# Shaping an antibody against a SnoaL-like domain-containing protein

The starting design is an antibody Fv whose heavy chain (HC) and light chain (LC) sit side by side on a SnoaL-like domain-containing protein. All structures and outcomes here are computed by a model, and none has been measured.

Target sequence: MTVTTTAAEVEFGLLYAEVQQFYSRQMQLFDSFEAEPWAQTFTEDAVFDVPTLPAPVVGRAALASNVRRNAEVHAGSGELLRHWLGMLDARQQSDGTVHTRSYALVYLTPRGGEPRVHRVCVMEDVLVPAPGGWQVAHRLVTRDDLP

Starting design: VH: QVQLQQSDAELVKPGASVKISCKASGYTFAVSTIHWAKQKPEQGLEWIGYIFPYSGISKYNEKFKGKATLTADKSSSTAYMQLNSLTSEDSAVYFCKRFTFKHWGQGTTLTVSS VL: DIQMTQSPASLSVSVGETVTITCRASENIYDNLAWYQQKQGKSPQLLVYAADKLADGVPSRFSGSGSGTQYSLKINSLQSEDFGSYYCQHNFYAPLTFGGGTRLEIK

Predicted starting complex, target first:
Amino acid sequence: MTVTTTAAEVEFGLLYAEVQQFYSRQMQLFDSFEAEPWAQTFTEDAVFDVPTLPAPVVGRAALASNVRRNAEVHAGSGELLRHWLGMLDARQQSDGTVHTRSYALVYLTPRGGEPRVHRVCVMEDVLVPAPGGWQVAHRLVTRDDLP
Amino acid sequence: QVQLQQSDAELVKPGASVKISCKASGYTFAVSTIHWAKQKPEQGLEWIGYIFPYSGISKYNEKFKGKATLTADKSSSTAYMQLNSLTSEDSAVYFCKRFTFKHWGQGTTLTVSS
Amino acid sequence: DIQMTQSPASLSVSVGETVTITCRASENIYDNLAWYQQKQGKSPQLLVYAADKLADGVPSRFSGSGSGTQYSLKINSLQSEDFGSYYCQHNFYAPLTFGGGTRLEIK
């Protein structure tokens, strides 16, 4: 069987790999509380709408502040969090943006204890092109354990 | 440069609705939030809400839920705010602005008069 | 909701004086605070963002300071064009509330 790959199919394959690499790096930054590098993966006025916050956060500066606050709260707990993103669906738009939908599994491991699934989430993003890759302009997260 | 041009002043009767426009230029409208604020004469500013034009997702100050409806038209780079069931308490200047705080529309004066 | 308490509500001063305006947030906003100047009949204009960073083109006689819940705008050697109204606004998470404003008048 001969498979013919078009230029459009190659472009999509490269795009998909770029988006996967972007998220892999972004989640590792988030897990290690690297506030400023993580915030730089968002546009200046990005909207970050997640159920763990009292209201959506708007803006890169406030996003960095939230990571720093989480680092303060997490200090000394001994717990490790891992955000594992999978089942990525990426759809490029005619304006150059990429819509993504993925599942985020958040694993928690207490110090000296057993790892467990802490959260199961659906993450929906609008990605925009930026120097050196992608930035998130809008993130909506929903949690399976919430109504 | 970045500009936000709002529609002209409105004089309307109580109970009516009005739709204020905010036409943007000089930046990528679809993926940047538009925020709205209200200012009554000799009073301060109130934040109404924002819209993310690409998806149409909006968030409101609870005080304005049911009063204001935010929409956007990506093809014309124009954001809209509709105000319903108008009363004299809605008489004010309404501003659109970008999140970056630097770029404000010129304001639209709404007068609700019987 | 994060509430912003701004003081004073009004102030009568002379050209050349130094003025300080304050804003208190009801909770830590982590320096996510802006200051605006508004002239009669005009849109607000940004003076300071991120608590202490001057916007482009703003004279150095303006400065912002503070952290946590307490923030200030200082105007050194006041000029005639500085009279008008001043507002703070937080941008931490919605609703992005404004302070009540300060009217700065010529004595």

Residues are numbered sequentially along each chain, rather than by an antibody convention. The HC covers target strands bearing His99, Val126, Val128 and His138, and hydrogen-bonds to target Asp45 in a loop. The LC lies against a helix carrying target Ala62, Ser65, Asn66 and Arg69. Both chains reach the target loop from Pro54 to Gly59. Each variant is built on and compared with the baseline, the best design so far.

## 1. HC F99L/LC Y93I

What happens when two aromatic residues become aliphatic in HC F99L/LC Y93I? Predicted affinity falls sharply. In the baseline, HC Phe99 in CDR-H3 rests on target Asp45, Val58 and Gly59, while LC Tyr93 in CDR-L3 lies against target Pro54 and Val57. The variant cannot be placed reliably. Broad rings may cover these loops better than branched chains, but neither change can be blamed individually.

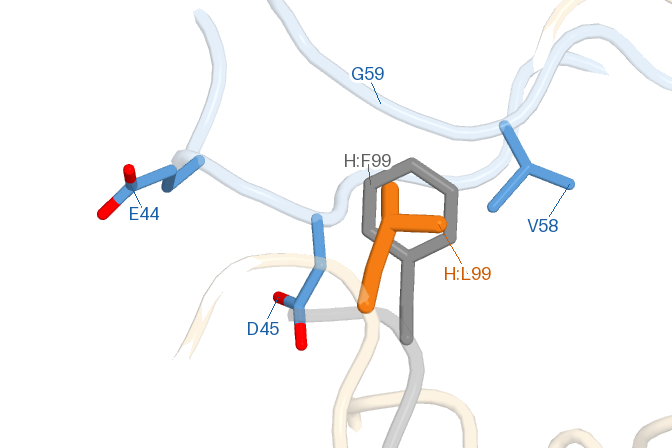
HC F99L near target Glu44, Asp45, Val58 and Gly59, with the old side chain gray, the new one orange and target residues blue. In every panel, a dashed line is a polar contact in that particular model; some don't hold up in repeat predictions, and the text doesn't count them.

## 2. HC I57D

How does an acid fare in CDR-H2, with HC I57D? Computed binding goes down steeply. HC Ile57 only grazes target His138, yet aspartate leaves the complex without a dependable pose. So slight a contact does not explain the loss; the charge may be costly to shield from water, or may disturb the loop.

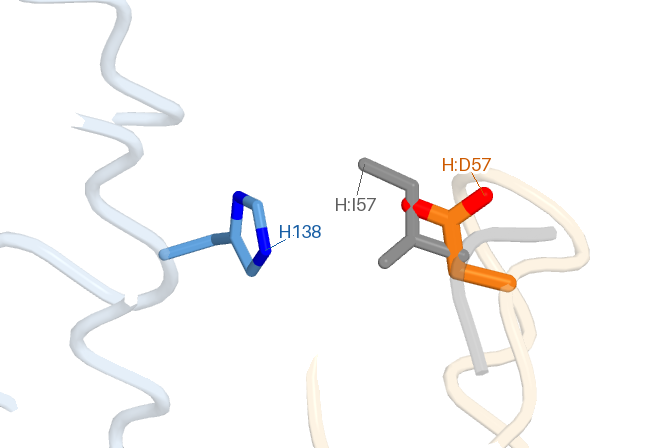
HC I57D beside target His138.

## 3. HC V31T

What does trading a methyl for a hydroxyl do in HC V31T? Predicted affinity rises, and this variant becomes the baseline. Threonine has nearly the shape of valine and keeps this CDR-H1 position against target Val128. Elsewhere, HC Tyr54 gains packing with target Thr97, while LC Phe92 loses it with target Ser65. The hydroxyl shows no new bond to the target, so the benefit may be indirect.

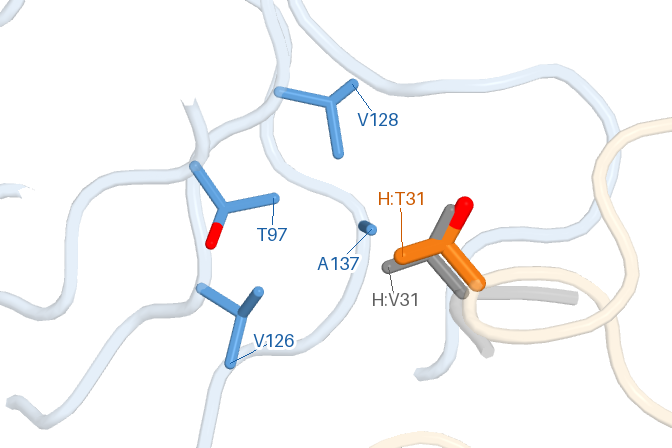
HC V31T with target Thr97, Val126, Val128 and Ala137.

## 4. HC H35M/F52W

What follows from methionine in CDR-H1 and tryptophan in CDR-H2, in HC H35M/F52W? The pair is predicted to be strongly deleterious. HC His35 only brushes target Val58, whereas HC Phe52 sits against target Ala137 and His138. No clear binding arrangement emerges for the variant. The larger indole could crowd the strand, though methionine could also be responsible.

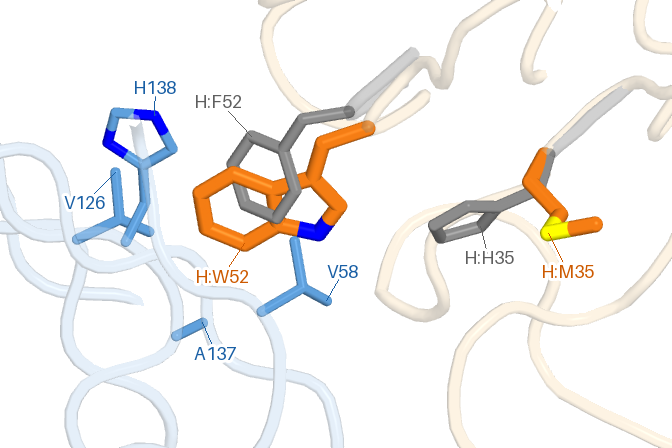
HC H35M/F52W laid onto the earlier design's pose, with target Val58, Val126, Ala137 and His138.

## 5. LC Y93R

How does a positive charge do in CDR-L3, with LC Y93R? Predicted affinity falls a long way. In this baseline, LC Tyr93 covers target Pro54, Ala55 and Val57, all nonpolar. With arginine, the placement becomes uncertain. A flexible, charged side chain probably makes a poor substitute for a flat ring on this patch.

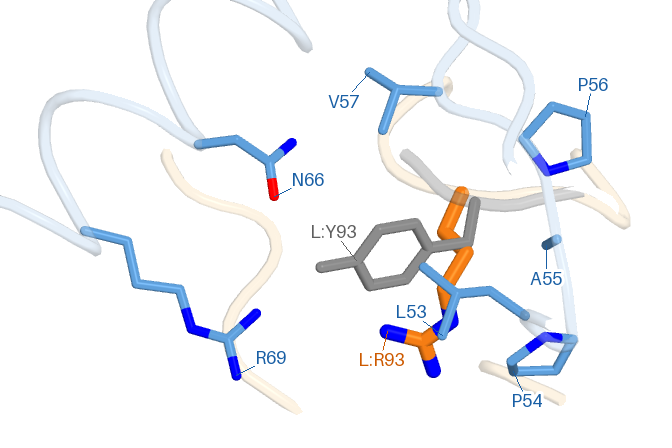
LC Y93R beside target Leu53 to Val57, Asn66 and Arg69.

## 6. LC Y93S

And what of LC Y93S, which keeps a hydroxyl but drops the ring? Computed binding goes down heavily here too, and no trustworthy pose is found. Serine is probably too short to cover target Pro54, Ala55 and Val57. Together with the arginine and isoleucine variants, this suggests that the aromatic surface matters, although isoleucine is tested only in a pair.

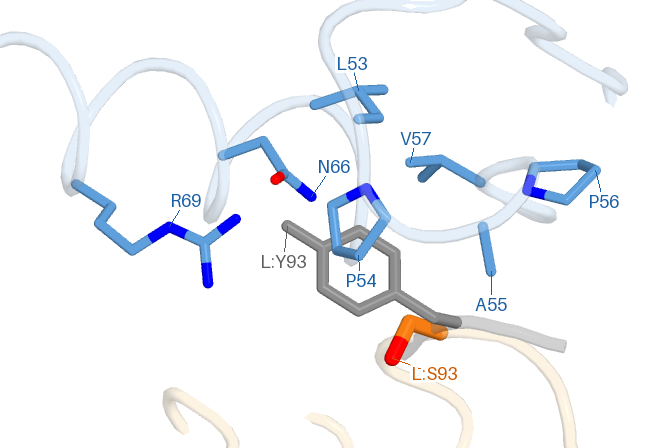
LC Y93S beside target Leu53 to Val57, Asn66 and Arg69.

## 7. HC F52N

What does a small amide do in CDR-H2, with HC F52N? The change is predicted to be highly deleterious. HC Phe52 lays its ring against target Ala137 and His138, and the asparagine variant has no well-defined pose. A shorter, polar side chain would plausibly leave that surface poorly covered.

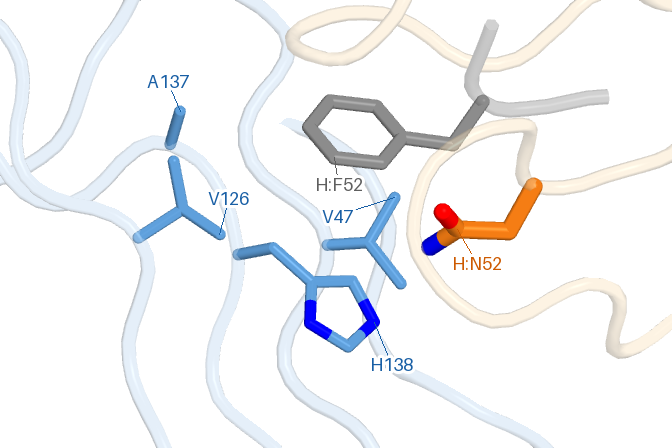
HC F52N with target Val47, Val126, Ala137 and His138.

## 8. HC T33R

What comes of putting arginine into CDR-H1 with HC T33R? Predicted affinity falls steeply. HC Thr33 hydrogen-bonds through its backbone to target Asp45. Arginine might seem a natural partner for that acid, but the variant cannot be positioned with confidence. A backbone bond requires a close approach, which may leave no room for so long a side chain.

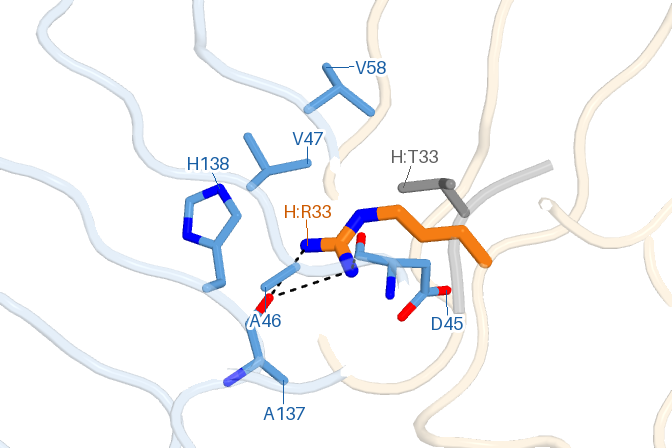
HC T33R with target Asp45, Ala46, Val47, Val58, Ala137 and His138.

## 9. HC F52L

How does an aliphatic residue compare with the ring in HC F52L? Computed binding goes down by a wide margin. Leucine still meets target His138 but loses Ala137, and HC Tyr54 no longer packs against target Thr97. Hydrophobicity alone seems insufficient. Given the asparagine and tryptophan variants as well, the site appears to suit the particular size and flatness of phenylalanine.

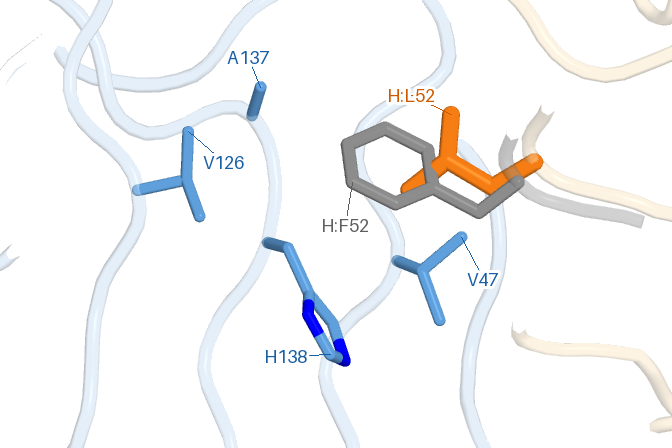
HC F52L with target Val47, Val126, Ala137 and His138.

## 10. HC Y54E

What happens when a CDR-H2 tyrosine gives way to an acid in HC Y54E? Predicted affinity rises sharply, making this variant the baseline. Like tyrosine, glutamate hydrogen-bonds to target Thr97 and His99 and packs against His99 and Val126. It gives up packing with Thr97 and comes near the like-charged target Asp95.

Around it, HC Phe52 gains contact with target Val126, HC Ile57 with His138 and LC Phe92 with Arg69, while LC Tyr30 loses a backbone hydrogen bond with target Ser65. The carboxylate may be a better hydrogen-bond acceptor here, and its smaller bulk may let CDR-H2 settle closer, outweighing any repulsion.

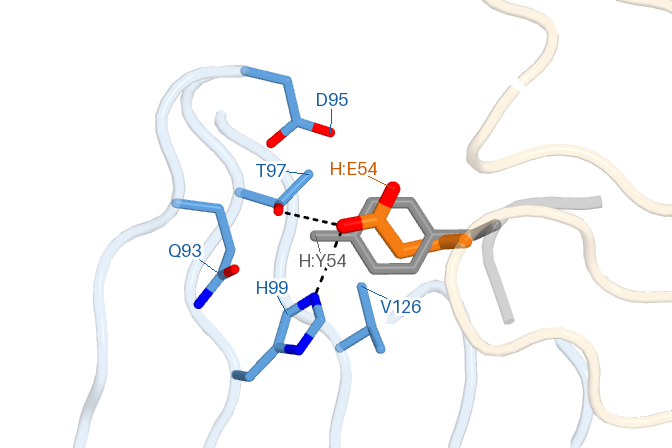
HC Y54E with target Gln93, Asp95, Thr97, His99 and Val126.

## 11. HC T100S

What is one methyl group in CDR-H3 worth, as tested by HC T100S? The change is predicted to be neutral, so the baseline stays. HC Thr100 now only skims target Glu44, and serine makes no lasting target contact. LC Phe92 also loses its packing with target Arg69. Neither contact seems to contribute much.

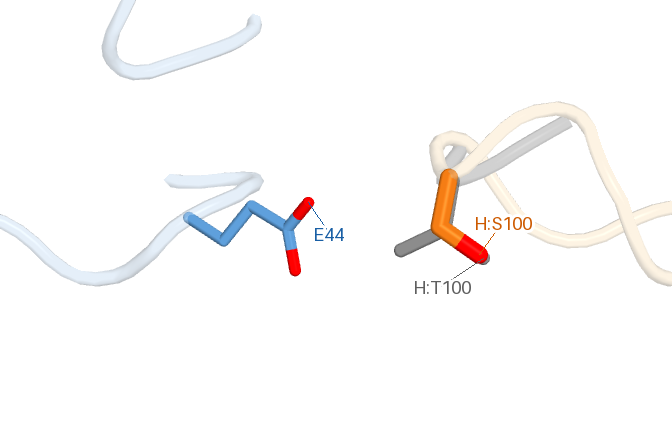
HC T100S near target Glu44.

## 12. HC T33R/F52Q

How do arginine and glutamine fare together in HC T33R/F52Q? Computed binding goes down drastically, with no reliable pose. The changes strike both HC Thr33, whose backbone bonds to target Asp45, and HC Phe52, which now spans target Val126, Ala137 and His138. T33R alone is strongly deleterious in the predictions for an earlier baseline, so the effect of glutamine cannot be separated.

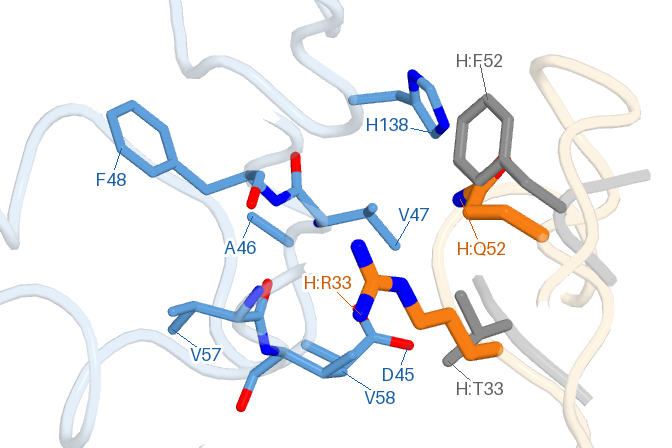
HC T33R/F52Q laid onto the earlier design's pose, with target Asp45 to Phe48, Val57, Val58 and His138.

## 13. HC E54L

What if the CDR-H2 acid becomes a hydrophobe, in HC E54L? Predicted affinity falls greatly. Leucine removes the like-charge pairing with target Asp95, but also both hydrogen-bond partners, Thr97 and His99, and touches only Val126. HC Ile57 loses target His138 and LC Phe92 loses Arg69, although LC Tyr30 regains its backbone bond with Ser65. The hydrogen bonds that tyrosine and glutamate share appear more valuable than relief from the nearby charge.

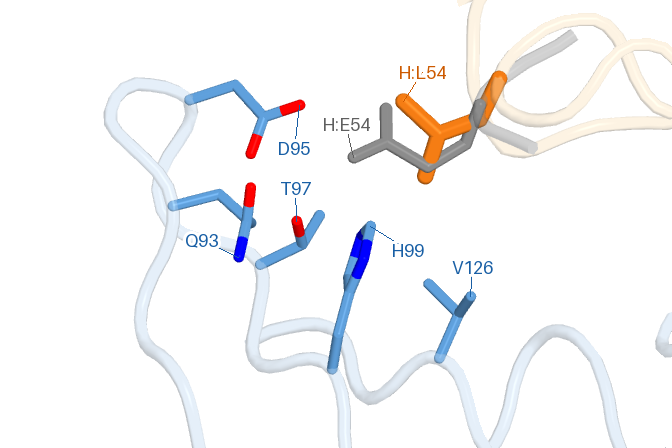
HC E54L with target Gln93, Asp95, Thr97, His99 and Val126.

## 14. LC Y30E

How does tyrosine to glutamate play out in CDR-L1, with LC Y30E? It is predicted to be strongly deleterious. LC Tyr30 rests on target Ser65 and Arg69 in the helix. Glutamate keeps Ser65 and forms a salt bridge with Arg69, and LC Asn28 gains a backbone hydrogen bond with that arginine, while HC Ile57 loses target His138. These contacts look attractive on paper, but a salt bridge competes with water and may not repay the loss of a ring lying against arginine.

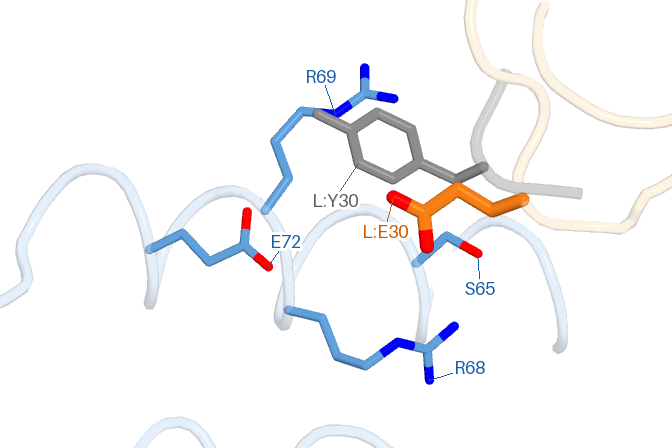
LC Y30E with target Ser65, Arg68, Arg69 and Glu72.

## 15. HC S55L/T100S

What results from enlarging a CDR-H2 residue and trimming one in CDR-H3, in HC S55L/T100S? Computed binding goes up, and both changes enter the baseline. HC Ser55 has no persistent target contact, whereas leucine reaches target Val126 and His138. HC Ser100 gives up threonine's faint contact with target Glu44. HC Thr33 adds a side-chain hydrogen bond to target Asp45, and HC Ile57 loses His138. Since T100S alone is neutral on the same baseline, leucine probably supplies the gain by covering more of the strand surface.

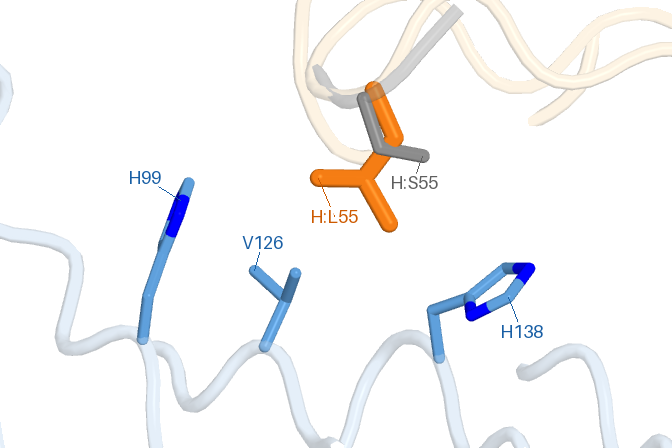
HC S55L with target His99, Val126 and His138.

## 16. LC N91L

What does leucine do in CDR-L3, with LC N91L? Predicted affinity holds about level, and the baseline is kept. Asparagine and leucine both sit at the edge of contact with target Val58 and Ala62. HC His35 gains packing with Val58, to no evident benefit. Added hydrophobicity seems to do little where the side chain hardly reaches the target.

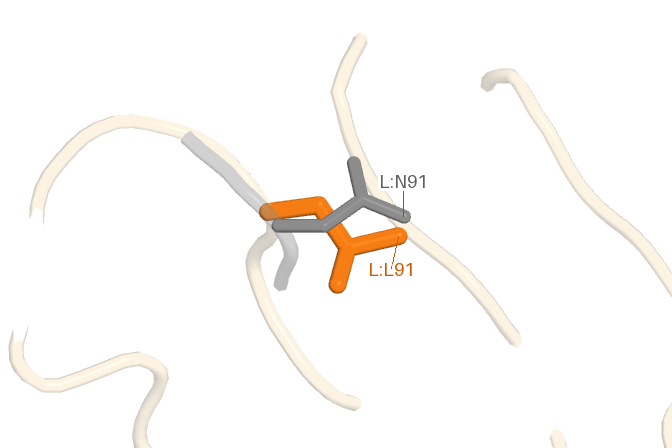
LC N91L, with no target residue close enough to be drawn.

## The resulting design

The best design overall carries HC V31T/Y54E/S55L/T100S and the original LC. Its predicted affinity is far above that of the start, and its interface is modelled with confidence.

Final design: VH: QVQLQQSDAELVKPGASVKISCKASGYTFATSTIHWAKQKPEQGLEWIGYIFPELGISKYNEKFKGKATLTADKSSSTAYMQLNSLTSEDSAVYFCKRFSFKHWGQGTTLTVSS VL: DIQMTQSPASLSVSVGETVTITCRASENIYDNLAWYQQKQGKSPQLLVYAADKLADGVPSRFSGSGSGTQYSLKINSLQSEDFGSYYCQHNFYAPLTFGGGTRLEIK

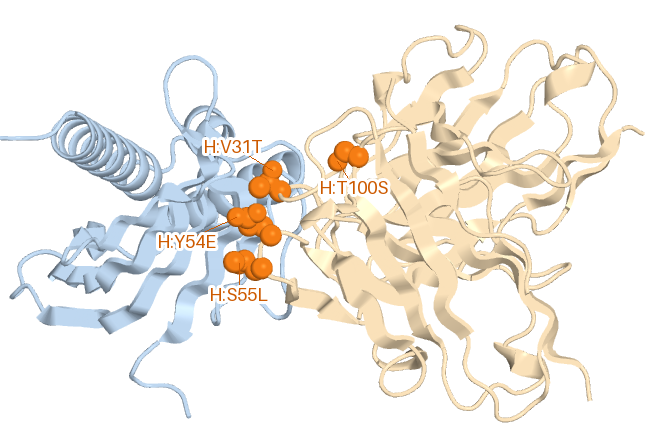
The whole final complex, with the target pale blue, the binder pale orange and side chains that differ from the start as orange spheres.

## What this target wants from a binder

On the target's strands, the predictions favor phenylalanine at HC 52 and leucine at HC 55, both against Val126 and His138. HC 54 needs a hydrogen-bonding partner for target Thr97 and His99, with glutamate the best of those tried. Threonine suits HC 31 beside target Val128, and a compact threonine at HC 33 bonds to target Asp45.

Over the loops and helix, the predictions favor keeping the rings of LC Tyr93 and LC Tyr30, and probably HC Phe99, which is changed only in a pair. HC Tyr50 and Lys59 and LC Asn32, Phe92 and Ala94 also carry the modelled interface, but their alternatives are untested. HC 100 and LC 91 tolerate the changes tried.

The predictions argue against replacing the tested rings at HC 52, LC 30 and LC 93, and against aspartate at HC 57 or leucine at HC 54. They also discourage adding a charge merely because its opposite lies nearby, as with arginine at HC 33 or glutamate at LC 30.